User: The target is a methyltransferase domain-containing protein from Actinomycetota, and the binder is an 80-residue minibinder.

Target sequence: MSDNGWLKLIDENPGHSAWYIERFRTMADEGRDLDGEARLIDAMAERGARILDAGCGPGRVGARLMALGHQVVGVDLDPELIDAAEADHPDVTWLTRDLSTLDLPSDGIAEPFDVIVSAGNVMTFLDPATRRDVLRRLRSHLAPDGRLVVGFGADRGYPFDEFFADAEAAGLVTELRLASWDLRPFDADSSFLVAALRSA

Starting design: MTEYEKKVFKVVNRYFDYGGRPHRNLKEQLKLSKEALKQLEKIKKEFKEEFPDPISLPEIDEYYINELKEIIKSLEERLK

Here is the predicted structure of the unmutated complex.
Amino acid sequence: MSDNGWLKLIDENPGHSAWYIERFRTMADEGRDLDGEARLIDAMAERGARILDAGCGPGRVGARLMALGHQVVGVDLDPELIDAAEADHPDVTWLTRDLSTLDLPSDGIAEPFDVIVSAGNVMTFLDPATRRDVLRRLRSHLAPDGRLVVGFGADRGYPFDEFFADAEAAGLVTELRLASWDLRPFDADSSFLVAALRSA
Amino acid sequence: MTEYEKKVFKVVNRYFDYGGRPHRNLKEQLKLSKEALKQLEKIKKEFKEEFPDPISLPEIDEYYINELKEIIKSLEERLK
């Protein structure tokens, strides 16, 4: 049995994916700023970049990046979230895929990505046994000068020091450590990490 | 969406991460986590008193309450 935290959550709470989708739709209806992640990624990318939204959920970040003129592929292991992404954003390529076995070339998507973004605490939901392998797989999907950007909170079972060690073991170099999607510096008191990494 | 769900989402959307969320350090996060937990427990209590047999999905508040309890425990340990 997988020890993936999202799969366990939705198995124990069958309605949770629907509430997650409705939560973000409600925030959008209220006019909340849901674009902070996309702004950071857009600022670091050339126009028309190829971007992978890794753990895309209902498509919030990836869809915004597509609207900004990038070429986006989104993947998430929850088919209900992917169904919502397809319904709301049919112009983006969405695939139901597990990051621990991700191999997009075998899906006919052979071109590498200029940026891979993993937002929404996705890393904290990974089965701990698969963390390094997921990071290796994401690295293998990067273009030569491509960057992986990962964001997650301190309080969700994945210590930041373990993440940095896992990334290094996966052949990634951390170029930037931020405490937020709006470029606040990372330090020992940070409750959130946004890391930008490249292939070693 | 029910009035109960609106109250829960108001707390959750203020606390949990999304792109526009203000930056917070560990002490600020702990303080906000405790306040969010208190607010969710109050909402749950008021709902049970008003609607003893609720129609809405009851697990939404239980999920977030349990998550906040674990987050608080983790943050308190880190701040020792």

How does this design sit on the target?

Reply: Every structure and outcome here is a computed prediction, untested by experiment. On the binder's first helix, F9, V12 and N13 gather around target R23. The long loop that follows reaches target R32, D33 and E37, as well as the stretch from A179 to F192. From the second helix, L26 forms a backbone hydrogen bond with target D189, and Q29 rests against target S191. The third helix places I60 on target W19, Y63 on target L9 and H16, and L75 on target D155.

User: What does H23I/I71H do?

Reply: Binder H23, in the long loop, lies against target A179, S180 and R184, while I71, in the third helix, grazes target D155. This candidate is predicted to bind far worse than the start. It has no reliable pose, so neither mutation can be singled out.

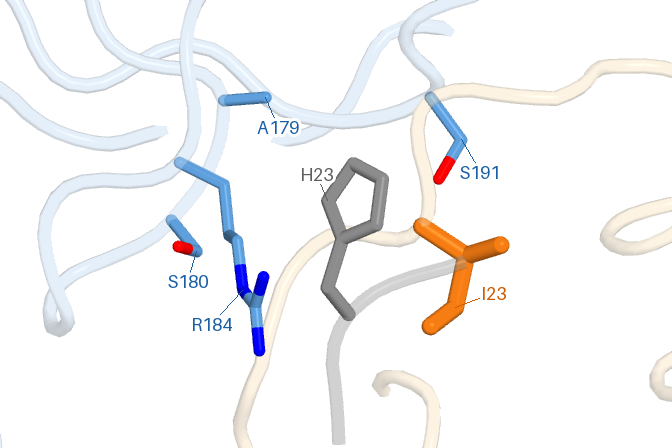
H23I overlaid on the earlier pose, with the old side chain gray, the new one orange, and target A179, S180, R184 and S191 blue. Here and below, any dashes link polar atoms that lie close in one sampled model; the text follows the consensus of the predictions, so the two can differ.

User: And F9R/E67N?

Reply: Binder F9 leans on target R23, and E67, in the third helix, just reaches target R156. By the model, the pair is far less likely to bind, again with no dependable placement. An arginine facing target R23 could be repelled, but that mutation is not tested alone.

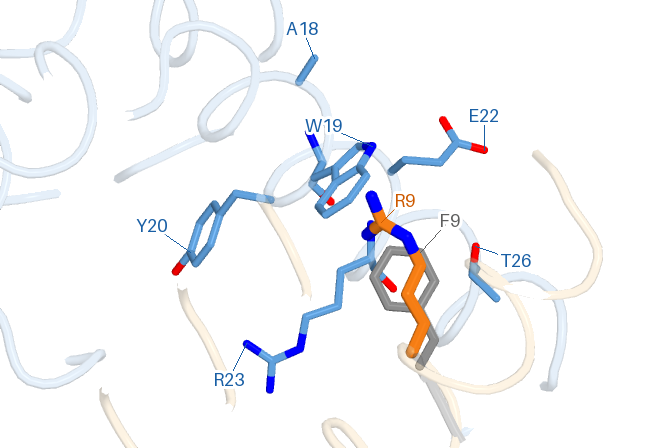
F9R overlaid on the earlier pose, with target A18, W19, Y20, E22, R23 and T26.

User: What about H23P/S56T?

Reply: Binder H23 touches target A179, S180 and R184, while loop residue S56 has no lasting contact. This candidate is predicted to bind better and becomes the incumbent, the design that further mutations build on.

P23 sits against target S191 and hydrogen-bonds to it through the backbone, and T56 stays unengaged. Binder G20 and R24 lose backbone hydrogen bonds, but P22 meets target S180, and salt bridges form from D17 to target R32 and from R21 to target D182. Proline's restricted backbone may settle the loop into a useful shape, though S56T could contribute.

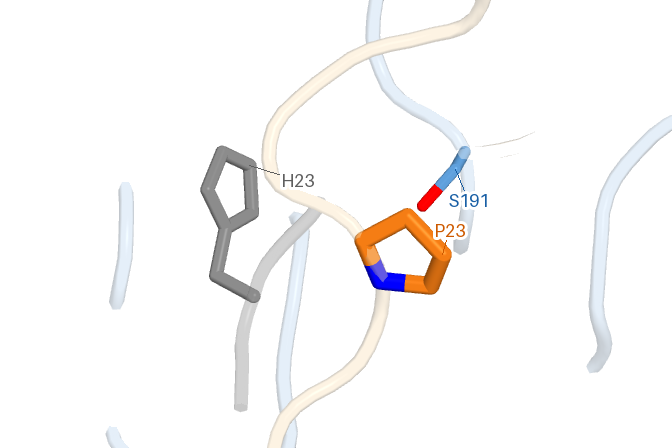
H23P beside target S191, with the old binder overlaid on the new pose.

User: How does Q29S/E67Q compare?

Reply: In the incumbent, Q29 hydrogen-bonds to the backbone of target A154 and touches S191, while E67 forms a salt bridge with target R156. Predicted binding is about the same, and the incumbent stays. S29 and Q67 only brush target S191 and R156, respectively, suggesting that those two polar links are dispensable.

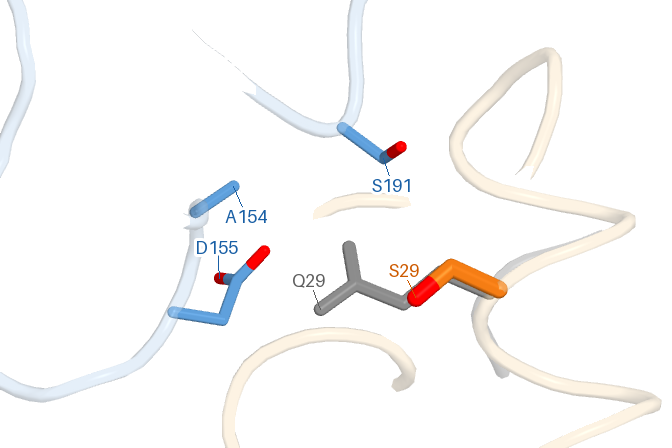
Q29S with target A154, D155 and S191.

User: What happens with P23Y?

Reply: Binder P23 has its contact and backbone hydrogen bond with target S191. The tyrosine candidate is far inferior by the score. Y23 keeps both interactions, so they do not explain the drop. Elsewhere, binder N25, Q29 and I71 lose links to target D189, A154 and R156, respectively, which fits the idea that proline positions the surrounding chain.

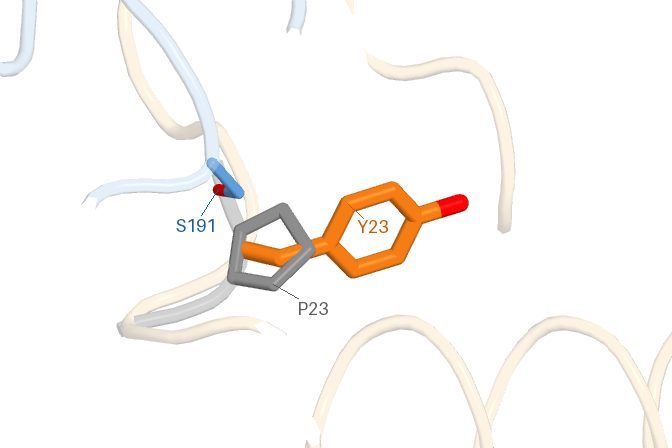
P23Y with target S191.

User: And P22T, next door?

Reply: Binder P22 nestles against target S180 and F192. With threonine, the design is predicted to bind much worse. T22 keeps only F192, and binder R21 loses its salt bridge to target D182. This proline probably supplies both a fitting surface and a constraint on the loop.

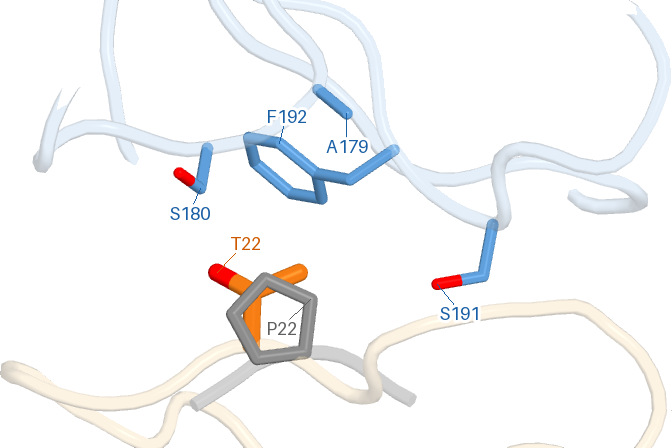
P22T with target A179, S180, S191 and F192.

User: What does Y18K do?

Reply: Y18, in the incumbent's long loop, contacts target R60 and G120. Lysine makes the design less likely to bind, by the model. K18 finds no stable partner, and binder N13 and D17 lose their links to target R32. A flexible positive side chain is plausibly a poor substitute for a ring among these arginines.

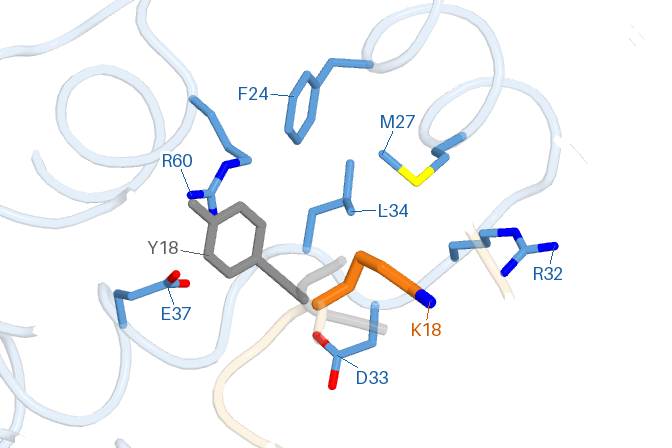
Y18K with target F24, M27, R32, D33, L34, E37 and R60.

User: What about Y18F/P23G?

Reply: Binder Y18 rests on target R60 and G120, and P23 on target S191. The combination is inferior by the score. F18 packs against target F24, M27, L34 and R60, while G23 keeps just the backbone hydrogen bond to target S191. Binder R21 loses its salt bridge, and P22 leaves target F192. Glycine may loosen the loop, but its effect cannot be separated from that of Y18F.

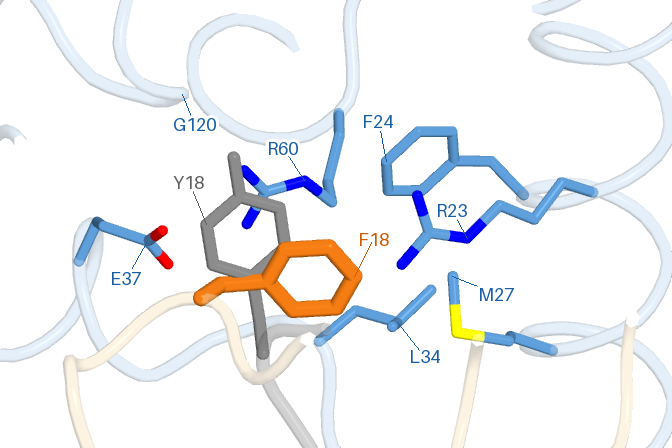
Y18F with target R23, F24, M27, L34, E37, R60 and G120.

User: How does P22K fare?

Reply: It replaces the binder proline lying against target S180 and F192, and the model rates it far less likely to bind. K22 holds no consistent contact. Binder R78 gains packing against target D155, but the D17 and R21 salt bridges both disappear. As with threonine, a less well shaped loop is the likely cause.

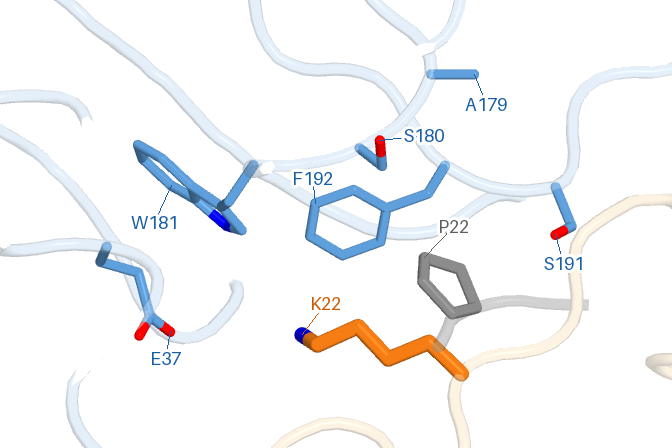
P22K with target E37, A179, S180, W181, S191 and F192.

User: And I60L in the third helix?

Reply: Binder I60 touches target H16 and W19. The candidate is roughly level by the score and is not kept. L60 still meets W19, so either hydrophobic shape seems to suit that ring. Some contacts elsewhere, including binder R21's salt bridge, vanish without evident cost.

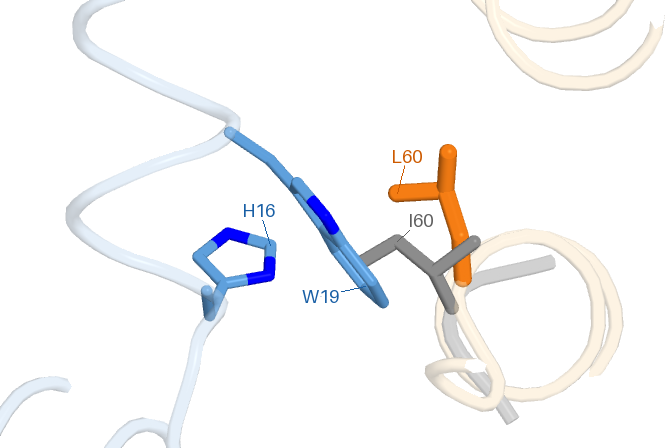
I60L with target H16 and W19.

User: What about E5V?

Reply: Binder E5, in the first helix, also lies against target W19. Predicted binding is essentially unchanged, so E5 stays. V5 makes the same contact, suggesting that the charge matters little here.

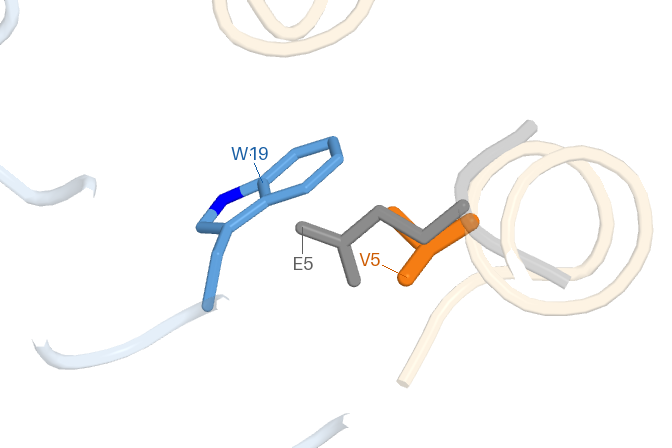
E5V with target W19.

User: What happens with Y63R?

Reply: In the incumbent, Y63 sits on target L9. The arginine candidate is predicted to bind far worse. R63 touches target L9, N13 and H16 and hydrogen-bonds to the latter two, yet binder P23, Q29 and I71 all lose contacts. Accommodating arginine may shift the binder, costing more than the new bonds return.

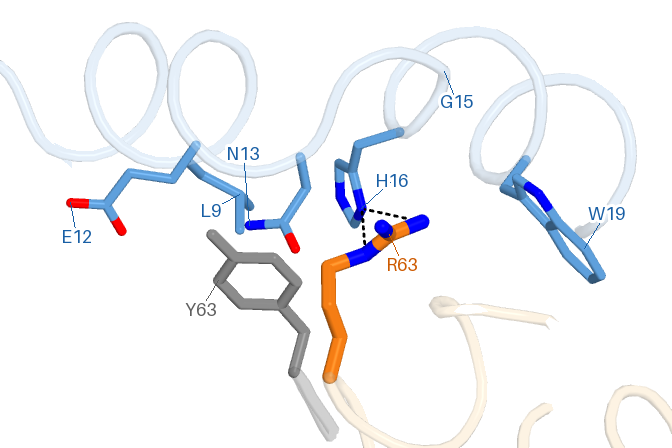
Y63R with target L9, E12, N13, G15, H16 and W19.

User: And R21G?

Reply: Binder loop residue R21 pairs with target D182, though it also lies near the positive target R184. The candidate is less likely to bind, by the model. G21 has no persistent contact, and binder N13 loses its hydrogen bond to target R32. The missing charge pair, added flexibility or both could be responsible.

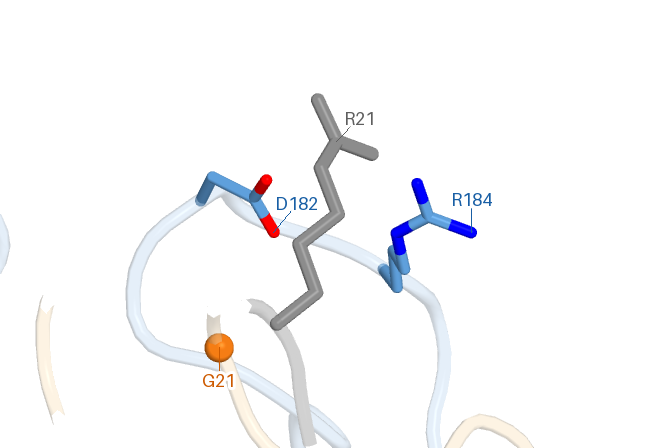
R21G with target D182 and R184.

User: How does E59Q/R78N compare?

Reply: Both lie in the binder's third helix, where E59 skims target N13 and R78 forms a salt bridge with target D155. The pair is inferior by the score. Q59 lightly touches target E12, N13 and W19, and N78 hydrogen-bonds to target D155. Trading a charge pair for a neutral bond may be the cost, though E59Q could share in it.

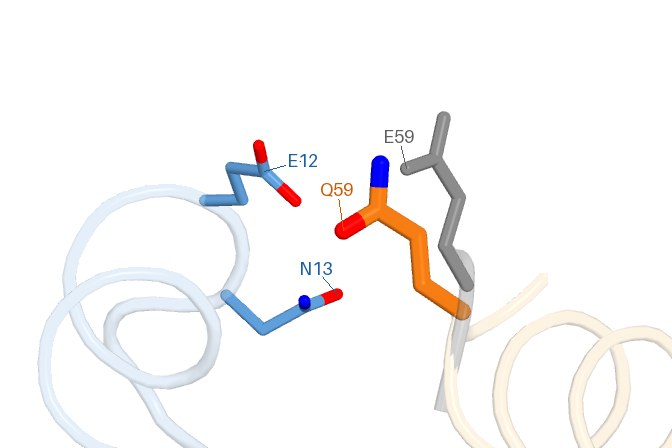
E59Q with target E12 and N13.

User: What does M1L/I71E do?

Reply: M1, at the binder's tip, grazes target E22, and I71 lies against target R156. This candidate is predicted to bind worse. L1 brushes target T26, while E71 finds no steady partner despite the nearby arginine. Binder E67 also loses its salt bridge to target R156. Nonpolar packing may matter more than charge at position 71, although two mutations leave that uncertain.

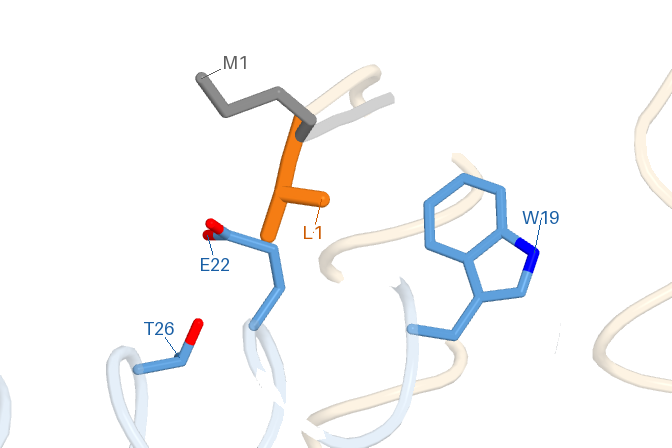
M1L with target W19, E22 and T26.

User: What about Q29F?

Reply: Binder Q29, in the second helix, touches target S191 and hydrogen-bonds to the backbone of A154. The candidate is superior by the score and becomes the incumbent. F29 gives up the hydrogen bond and packs against both residues. A broad ring probably covers this patch better, consistent with the bond seeming dispensable in Q29S/E67Q.

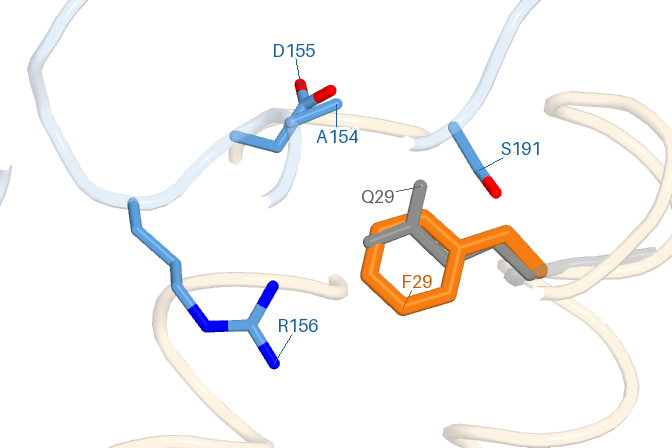
Q29F with target A154, D155, R156 and S191.

User: And I71K?

Reply: Binder I71 still rests on target R156. Lysine is predicted to bind far worse than the new incumbent. K71 puts a positive charge near that arginine, and binder R21's salt bridge is lost too. Since the candidate carrying glutamate also falls short, lost nonpolar packing may be the shared problem, with repulsion adding to it here.

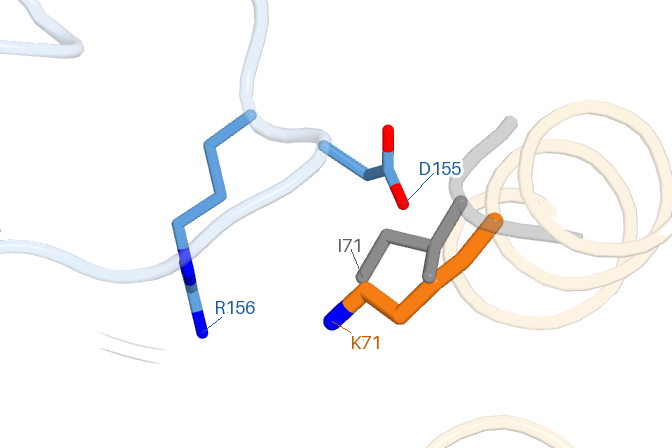
I71K with target D155 and R156.

User: Which design comes out best overall?

Reply: The one carrying H23P/Q29F/S56T. It is predicted to bind far better than the start, with a confidently modelled interface.

Final design: MTEYEKKVFKVVNRYFDYGGRPPRNLKEFLKLSKEALKQLEKIKKEFKEEFPDPITLPEIDEYYINELKEIIKSLEERLK

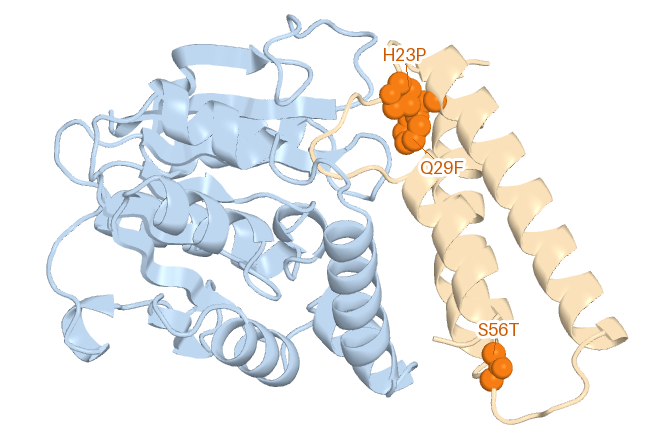
The whole final complex, with the target pale blue, the binder pale orange, and the H23P/Q29F/S56T side chains as orange spheres.

User: What does this target want from a binder?

Reply: The predictions favor prolines at binder positions 22 and 23, probably to hold the loop against target S180, S191 and F192. They favor phenylalanine at 29 over target A154 and S191, and nonpolar isoleucine at 71 against target R156. They also favor keeping the rings of Y18, by target R23, F24 and G120 in the final design, and Y63, on target L9 and H16. Arginine suits position 21, opposite target D182. Support for F9 on target R23 and R78 opposite target D155 is weaker, coming only from paired mutations.

Binder positions 5 and 60, both on target W19, tolerate valine and leucine, respectively. The predictions disfavor replacing either loop proline, putting glycine at 21, adding positive charge at 18, 63 or 71, and probably adding negative charge at 71.